Editing a minibinder against a CheW-like protein

The target was a CheW-like domain-containing protein from the PVC group.

Target sequence: MLQILFHIGEERYALDSRDVAEIVPMVHFKEIPRAPDYVLGVFLYRGEVVPALDLSLLAGKARCRALMSTRILLVHYQVREGVVRLLGLVAEQVTDTAHVSEGRISAAGVAAKEAPWLGGVAADAGGLIQTVRVEQLLPDPVRAILFPEGGGLS

Starting binder sequence: NRKEIIEELKRFKEEGKIELKRSKPEDKTEAKILIDVMKIRFMKELKKVVKEIDDPEEAKELYRAFKRIFSDLRKTLMEEFDEKENQ

Predicted structure:
């Protein structure tokens, strides 16, 4: 399946293109009070208010630099059964794709437990590629902050 | 399949939208994603090349070369769609 590649630090990560609605340039975010540091805030996308996460901060690394190749990956995020909303993922070096031939390689047990959004690991001629589980990106408390039942930040 | 592609193009012309035989409207974006990522990579590499140019004549030559590449690409895409019509 077609994977969108990006970097966190020096490591390659992959996001399934089927989860992605669009890749957009960096914008200014309006901060959300009391959200975790990896929540950069919200922005407008085609008239909708969309929350954004910094994937490097989520992984415990330095904040993404605002390079030309830094992009927002807009993903379809299942808030709850039958409810899907847009979520922005800021990632560095969105400059490549790959067809990952069924990365059935499982993640290391300890890393997977502390970062449930880490999926299986794939490999190609360039080395290892860490996949991402979009549905596991937000703990319940953070999901409630970003996607409250009353329609967002009102 | 050439027939399916032609039918989708006809439907798009009549309805003013593109909707391929994917399970969801967003699934038709795979080709768009590939193009978007290729564009990001291309512009990153182009910026490297442009930084090395300090001669206006070299800049004009570079621009002419890219115009030719885009023209050839457009022709290739049109020929590719025409050649797939025999399925």
């Amino acid at each position: 399946m077609l994977q969108i590649l990006f970097h966190i630090g020096e490591e390659r990560y992959a996001l399934d293109s089927r989860d992605v609605a669009e890749i957009v340039p960096m914008v200014h975010f309006k901060e959300i009070p009391r959200a975790p540091d990896y929540v950069l805030g919200v922005f407008l996308y085609r008239g909708e208010v969309v929350p954004a996460l910094d994937l490097s901060l989520l992984a415990g690394k330095a904040r993404c630099r605002a390079l030309m190749s830094t992009r927002i990956l807009l993903v379809h995020y299942q808030v709850r059964e039958g409810v899907v909303r847009l979520l922005g993922l800021v990632a560095e070096q969105v400059t490549d794709t790959a067809h990952v031939s069924e990365g059935r390689i499982s993640a290391a047990g300890v890393a997977a437990k502390e970062a449930p959004w880490l999926g299986g690991v794939a490999a190609d001629a360039g080395g290892l590629i860490q996949t991402v589980r979009v549905e596991q990106l937000l703990p319940d408390p953070v999901r409630a902050i970003l996607f409250p039942e009353g329609g967002g930040l009102s | 399949n050439r027939k399916e592609i032609i039918e989708e193009l006809k439907r798009f012309k009549e309805e003013g939208k593109i909707e391929l035989k994917r399970s969801k409207p967003e699934d038709k974006t795979e080709a768009k994603i590939l193009i978007d990522v290729m564009k990001i990579r291309f512009m990153k590499e182009l910026k490297k090349v442009v930084k090395e140019i300090d001669d206006p004549e070299e800049a004009k030559e570079l621009y002419r070369a890219f115009k030719r590449i885009f023209s050839d690409l457009r022709k290739t895409l049109m020929e590719e769609f025409d050649e797939k019509e025999n399925q």

All structures and binding effects described here were computed by a prediction model, not measured in a laboratory.

The first candidate was E30→R, in the binder's second helix, where the glutamate rested against target L2. The mutant was predicted to bind less avidly than the starting design, which remained the running best. It could not be placed reliably on the target, so any explanation is tentative, but a positive charge may have been unwelcome near target R18.

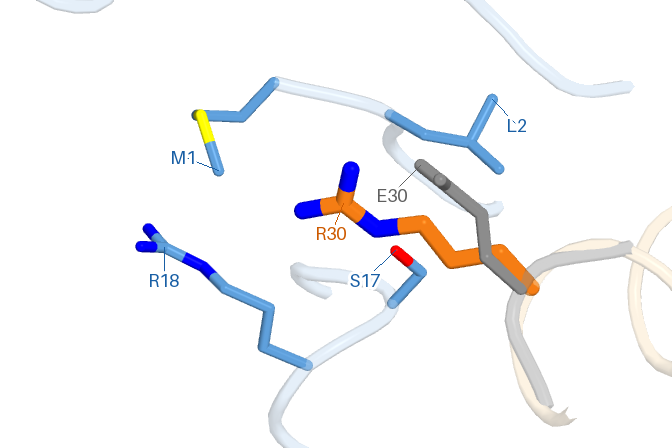
E30→R near target M1, L2, S17 and R18, with the old side chain gray, the new one orange and target residues blue. Only one of the repeated predictions is pictured each time, with dashes for its possible hydrogen bonds; the description keeps to bonds found in a majority of the models.

Next came E61→D, at a third-helix position with no lasting target contact. For this variant, the predicted affinity held steady. The aspartate kept the charge and also stayed clear of the target, and the edit was not retained.

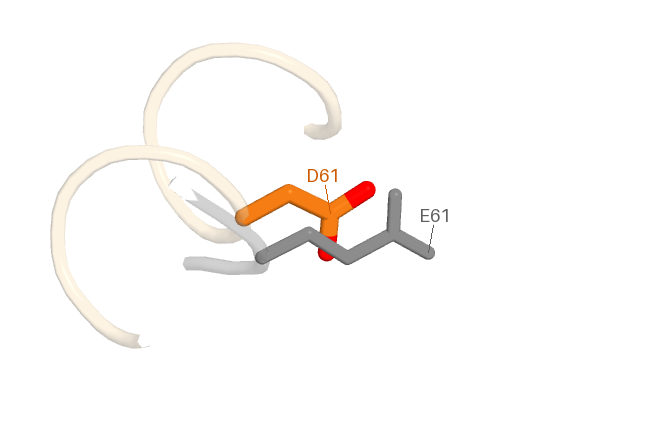
E61→D, with no target residue near enough to draw.

T29→A, L34→A and R41→E were made together in the second helix. T29 had no consistent partner, L34 lay against target L2 and T97, and R41 leaned on target T95, hydrogen-bonded to its backbone and formed a salt bridge with target D96. With these edits in place, modelled binding was weaker than for the running best, and no dependable arrangement emerged. A glutamate facing D96 could be repelled, and alanine at 34 would bury less surface, but the effects could not be separated.

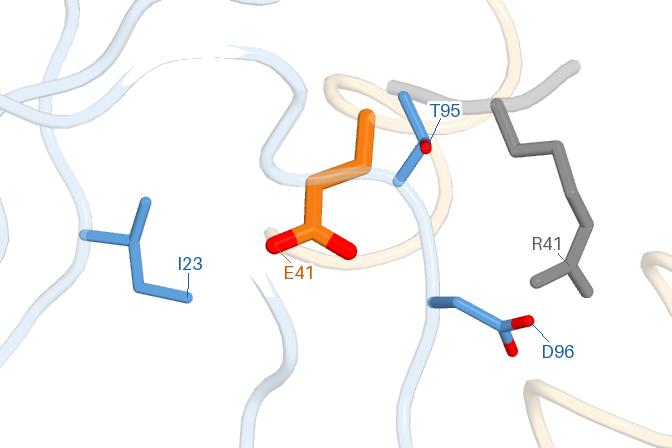
R41→E laid onto the earlier design's pose, with target I23, T95 and D96.

Another candidate combined I33→V, D36→P and I40→Q. I33 sat against target I4 and S17, I40 against target S69, R71 and V94, and D36 made no stable contact. Grafting these onto the running best greatly loosened its predicted grip and left its placement uncertain. A mid-helix proline removes a backbone hydrogen bond and may have bent the binding helix, while the other edits reduced its hydrophobic surface.

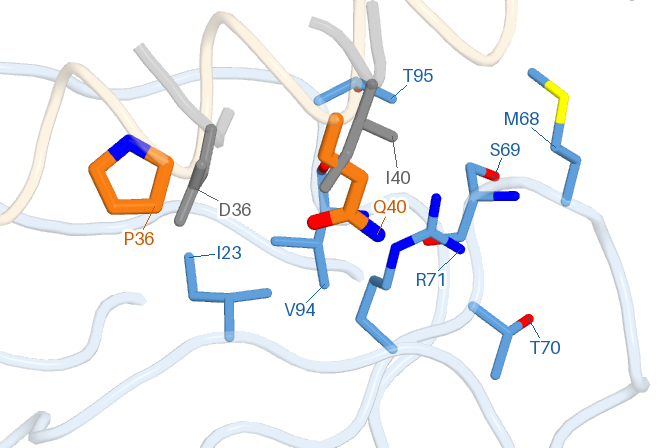
I40→Q and D36→P laid onto the earlier design's pose, with target I23, M68, S69, T70, R71, V94 and T95.

E30→T, L34→Y and I40→P changed the residues covering target L2 and T97 and the target's S69, R71 and V94 patch. This mutant was expected to bind far less avidly than the running best. There were no trustworthy contacts to inspect. Proline was again a plausible culprit, threatening both the helix and the packing at 40, though the other edits may have contributed.

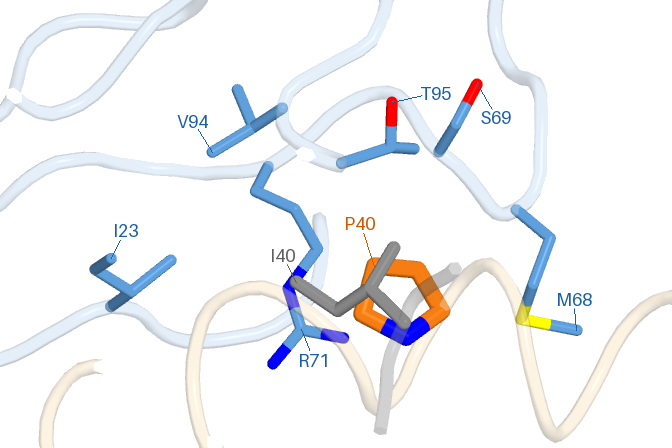
I40→P with target I23, M68, S69, R71, V94 and T95.

D36→T replaced only the aspartate, which lay between contacting residues without steadily engaging the target itself. The computed affinity improved greatly, and this candidate became the running best. The binder shifted on the target, and T36 settled against target I23. Threonine's methyl group probably suited that hydrophobic strand residue better than a carboxylate, which is costly to take out of water.

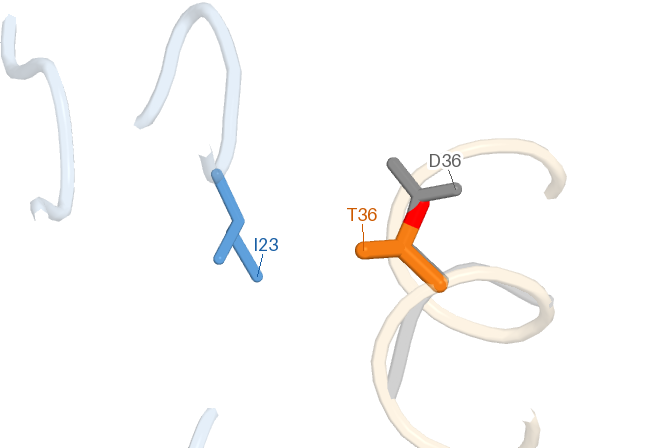
D36→T with target I23.

On that background came T29→H, M43→G and Y63→F. T29 grazed target V20, M43 lay against target M68, and Y63 in the third helix had no regular contact. With all three in place, predicted binding was stronger, and they were carried forward. H29 hydrogen-bonded to the backbone of target S17 and V20 and rested on target A21. G43 only brushed M68, and F63 stayed out of the interface. Elsewhere, binder I33 traded target V20 for I23, and binder E19 came near the like-charged target D96. Histidine's reach to the target backbone was the likeliest source of the gain, although it was never tested alone.

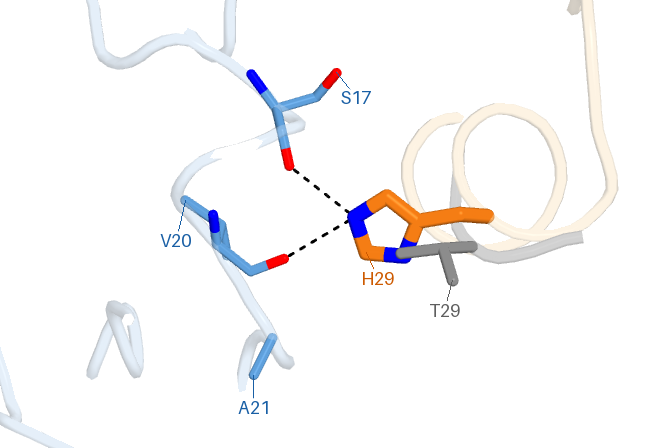
T29→H with target S17, V20 and A21.

I33→A, L34→Y and I40→L followed. By then I33 touched target L2, I4, S17 and I23, L34 touched target T97, and I40 still covered target S69, R71 and V94. Adding these edits sharply loosened the modelled grip. A33 and Y34 made only glancing contacts, whereas L40 kept the old partners and added target M68. Binder R41 lost its hydrogen bond to target T95, while binder E30 gained one to the backbone of target L2. Hollowing out the hydrophobic contact at 33 seemed a likely cost, perhaps compounded by a poorly fitting tyrosine.

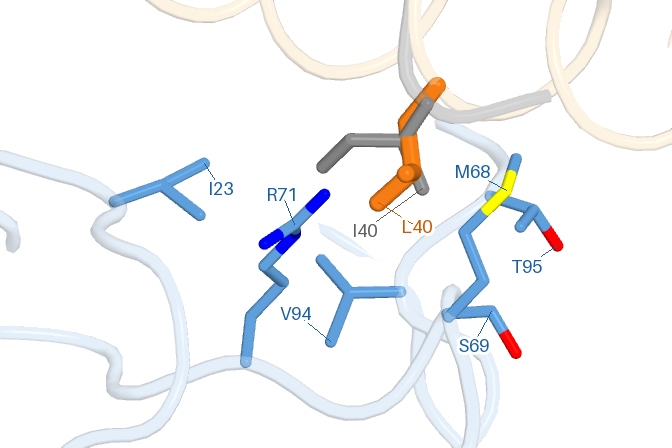
I40→L with target I23, M68, S69, R71, V94 and T95.

K47→E reversed the charge of a second-helix residue lying against target M68. The mutant was predicted to bind much as the running best did and was not kept. Glutamate touched M68 too, suggesting that this contact used the side chain's carbon stem and cared little about charge.

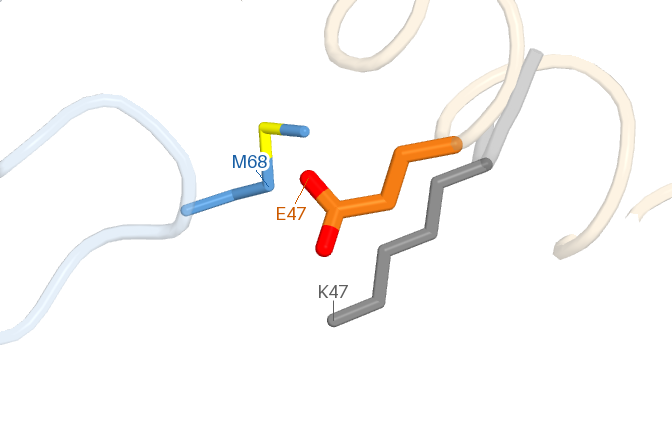
K47→E with target M68.

L34→V shortened the side chain resting on target T97. The computed affinity stayed about level, and leucine was retained. Valine met target L2 instead, while binder I33 lost target I23 and binder R41 lost its hydrogen bond to target T95. The interface apparently could absorb these small rearrangements.

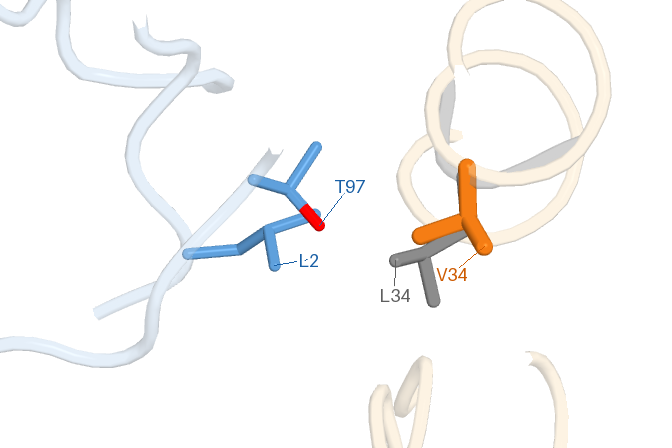
L34→V with target L2 and T97.

D54→K reversed a charge in a binder loop that had no steady contact with the target. With lysine there, modelled binding was about the same, and the running best stood. The new side chain found no partner either, which probably explained the indifference.

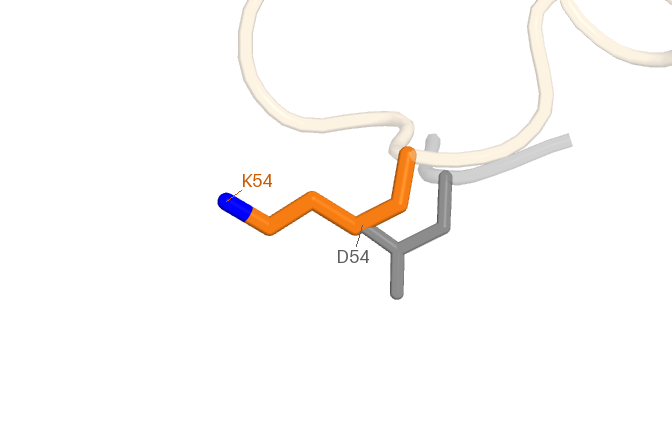
D54→K, with no target residue near enough to draw.

L34→M returned to the leucine beside target T97. Grafting it onto the running best left the predicted grip essentially unchanged, and it was not adopted. Like valine, methionine turned to target L2, so this position seemed to accept several medium-sized hydrophobic side chains.

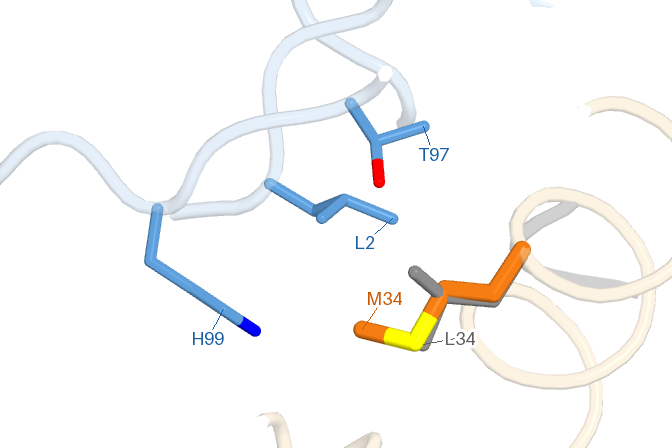
L34→M with target L2, T97 and H99.

L34→M was then combined with I6→K and F81→Y, in the first and third helices. Of the old residues, only L34 consistently touched the target, at T97. This mutant was expected to bind about as well as the running best, which stayed in place. M34 again met target L2, and K6 and Y81 remained uninvolved. Target H99 lost its hydrogen bond to the backbone of binder S23 and gained one to binder E30, possibly an even exchange.

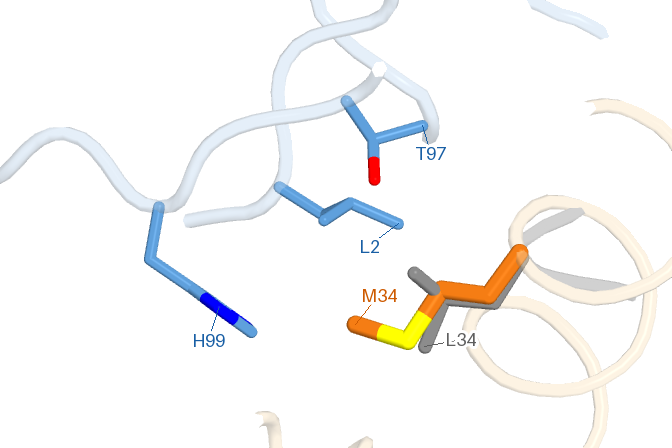
L34→M in the triple mutant, with target L2, T97 and H99.

The next candidate carried V37→L, R41→S and K44→I. V37 nestled against target V94 through T97, R41 engaged target T95 and D96, and K44 skimmed target M68 and S69. For this variant, the predicted affinity declined. L37 reached target I23 but left T97, S41 kept the hydrogen bond to T95 without the salt bridge, and I44 lay against M68. Binder I33 and I40 lost target I23 and V94, respectively, and binder E19 moved away from D96. The larger leucine may have displaced its neighbours, and the missing salt bridge may have added to the cost.

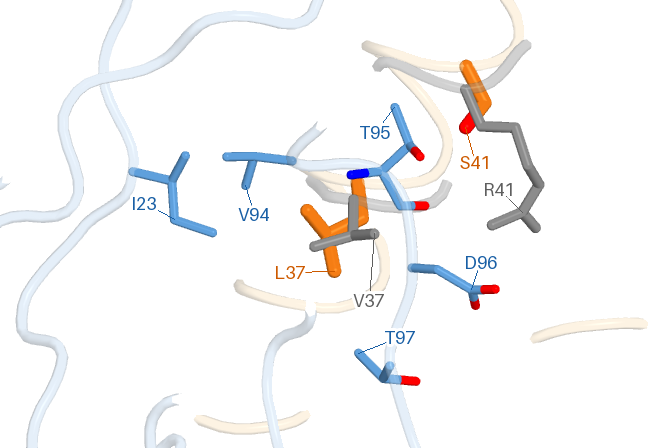
V37→L and R41→S with target I23, V94, T95, D96 and T97.

E30→P, R41→Y and G43→A altered the contact with target L2, the polar links to target T95 and D96, and a faint touch on target M68. With these in place, computed binding was far weaker than for the running best, with no convincing bound position. Proline may have distorted the second helix, but its effect could not be told apart from those of the other edits.

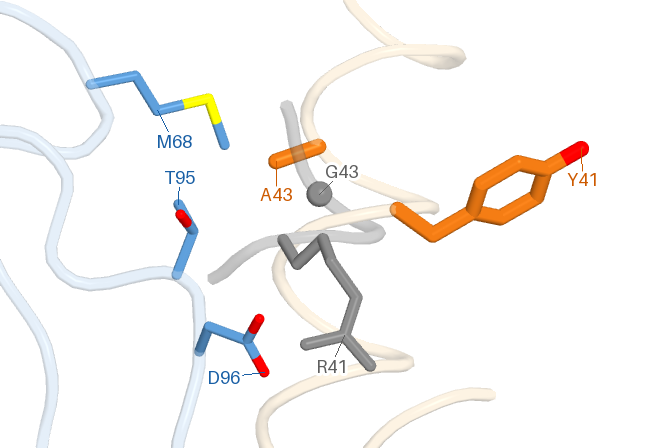
R41→Y and G43→A laid onto the earlier design's pose, with target M68, T95 and D96.

S23→T, V37→T and R41→F came together. The backbone of binder S23, in the first helix, hydrogen-bonded to target H99, while V37 and R41 held the target's V94 to T97 stretch. The edits left the modelled grip about where it was and were not carried forward. T23 kept the hydrogen bond and also pressed against H99, T37 retained all its partners but V94, and F41 lay on T95 without either polar link. Binder L34 lost target T97. The salt bridge therefore seemed dispensable here, perhaps because new packing compensated and threonine preserved valine's shape.

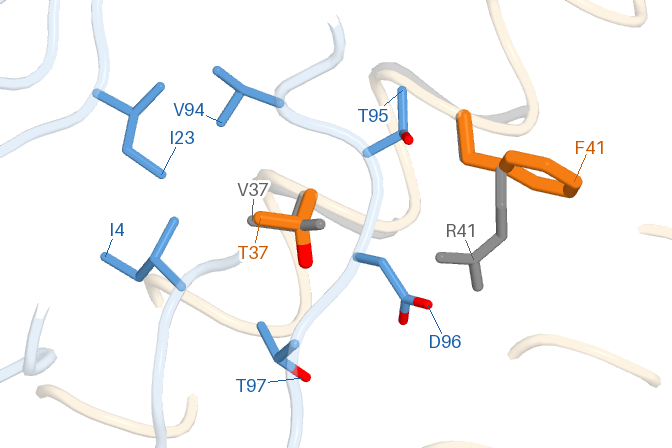
V37→T and R41→F with target I4, I23, V94, T95, D96 and T97.

K44→I was tried alone, replacing the lysine that skimmed target M68 and S69. The mutant was predicted to bind about as avidly as the running best and was not kept. Isoleucine sat more closely against both residues, for no evident gain. This suggested that the earlier decline with K44→I owed more to V37→L, R41→S or the combination.

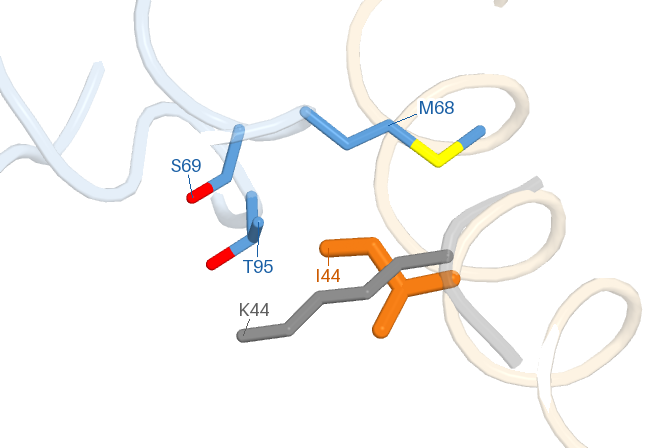
K44→I with target M68, S69 and T95.

The best design overall carried T29→H, D36→T, M43→G and Y63→F. It was predicted to bind far better than the start, with a confidently modelled interface.

Final binder sequence: NRKEIIEELKRFKEEGKIELKRSKPEDKHEAKILITVMKIRFGKELKKVVKEIDDPEEAKELFRAFKRIFSDLRKTLMEEFDEKENQ

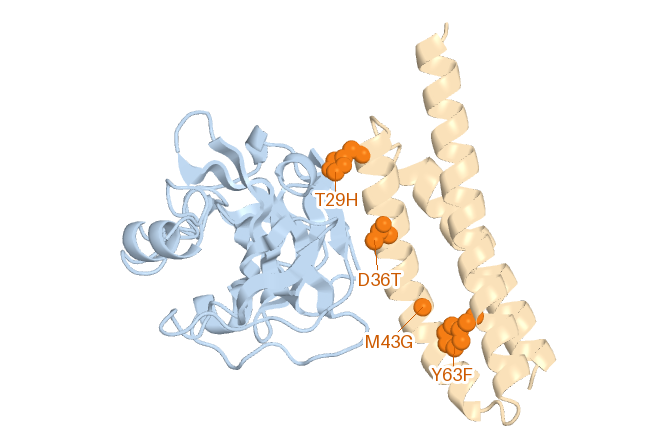
The whole final complex, with the target pale blue, the binder pale orange and the side chains that differ from the start as orange spheres.

Against this target, the predictions favored an unbroken second helix with a largely hydrophobic face: isoleucine at 33 against target L2, I4, S17 and I23, a compact branched residue at 37 against target V94 to T97, and isoleucine at 40 against target S69, R71 and V94. The clearest gain came from neutral threonine in place of aspartate at 36, beside target I23. Histidine at 29, bonding to the target backbone, probably helped as well. Arginine at 41 paired with target T95 and D96, although phenylalanine was tolerated in one combination. Position 34 accepted leucine, valine or methionine, and 44 and 47 did not need their positive charges.

The predictions argued against arginine at 30. With less certainty, because the edits came in groups, they also disfavored prolines in the binding helix, alanine at 33, tyrosine at 34, a larger residue at 37 and an acid at 41 facing target D96.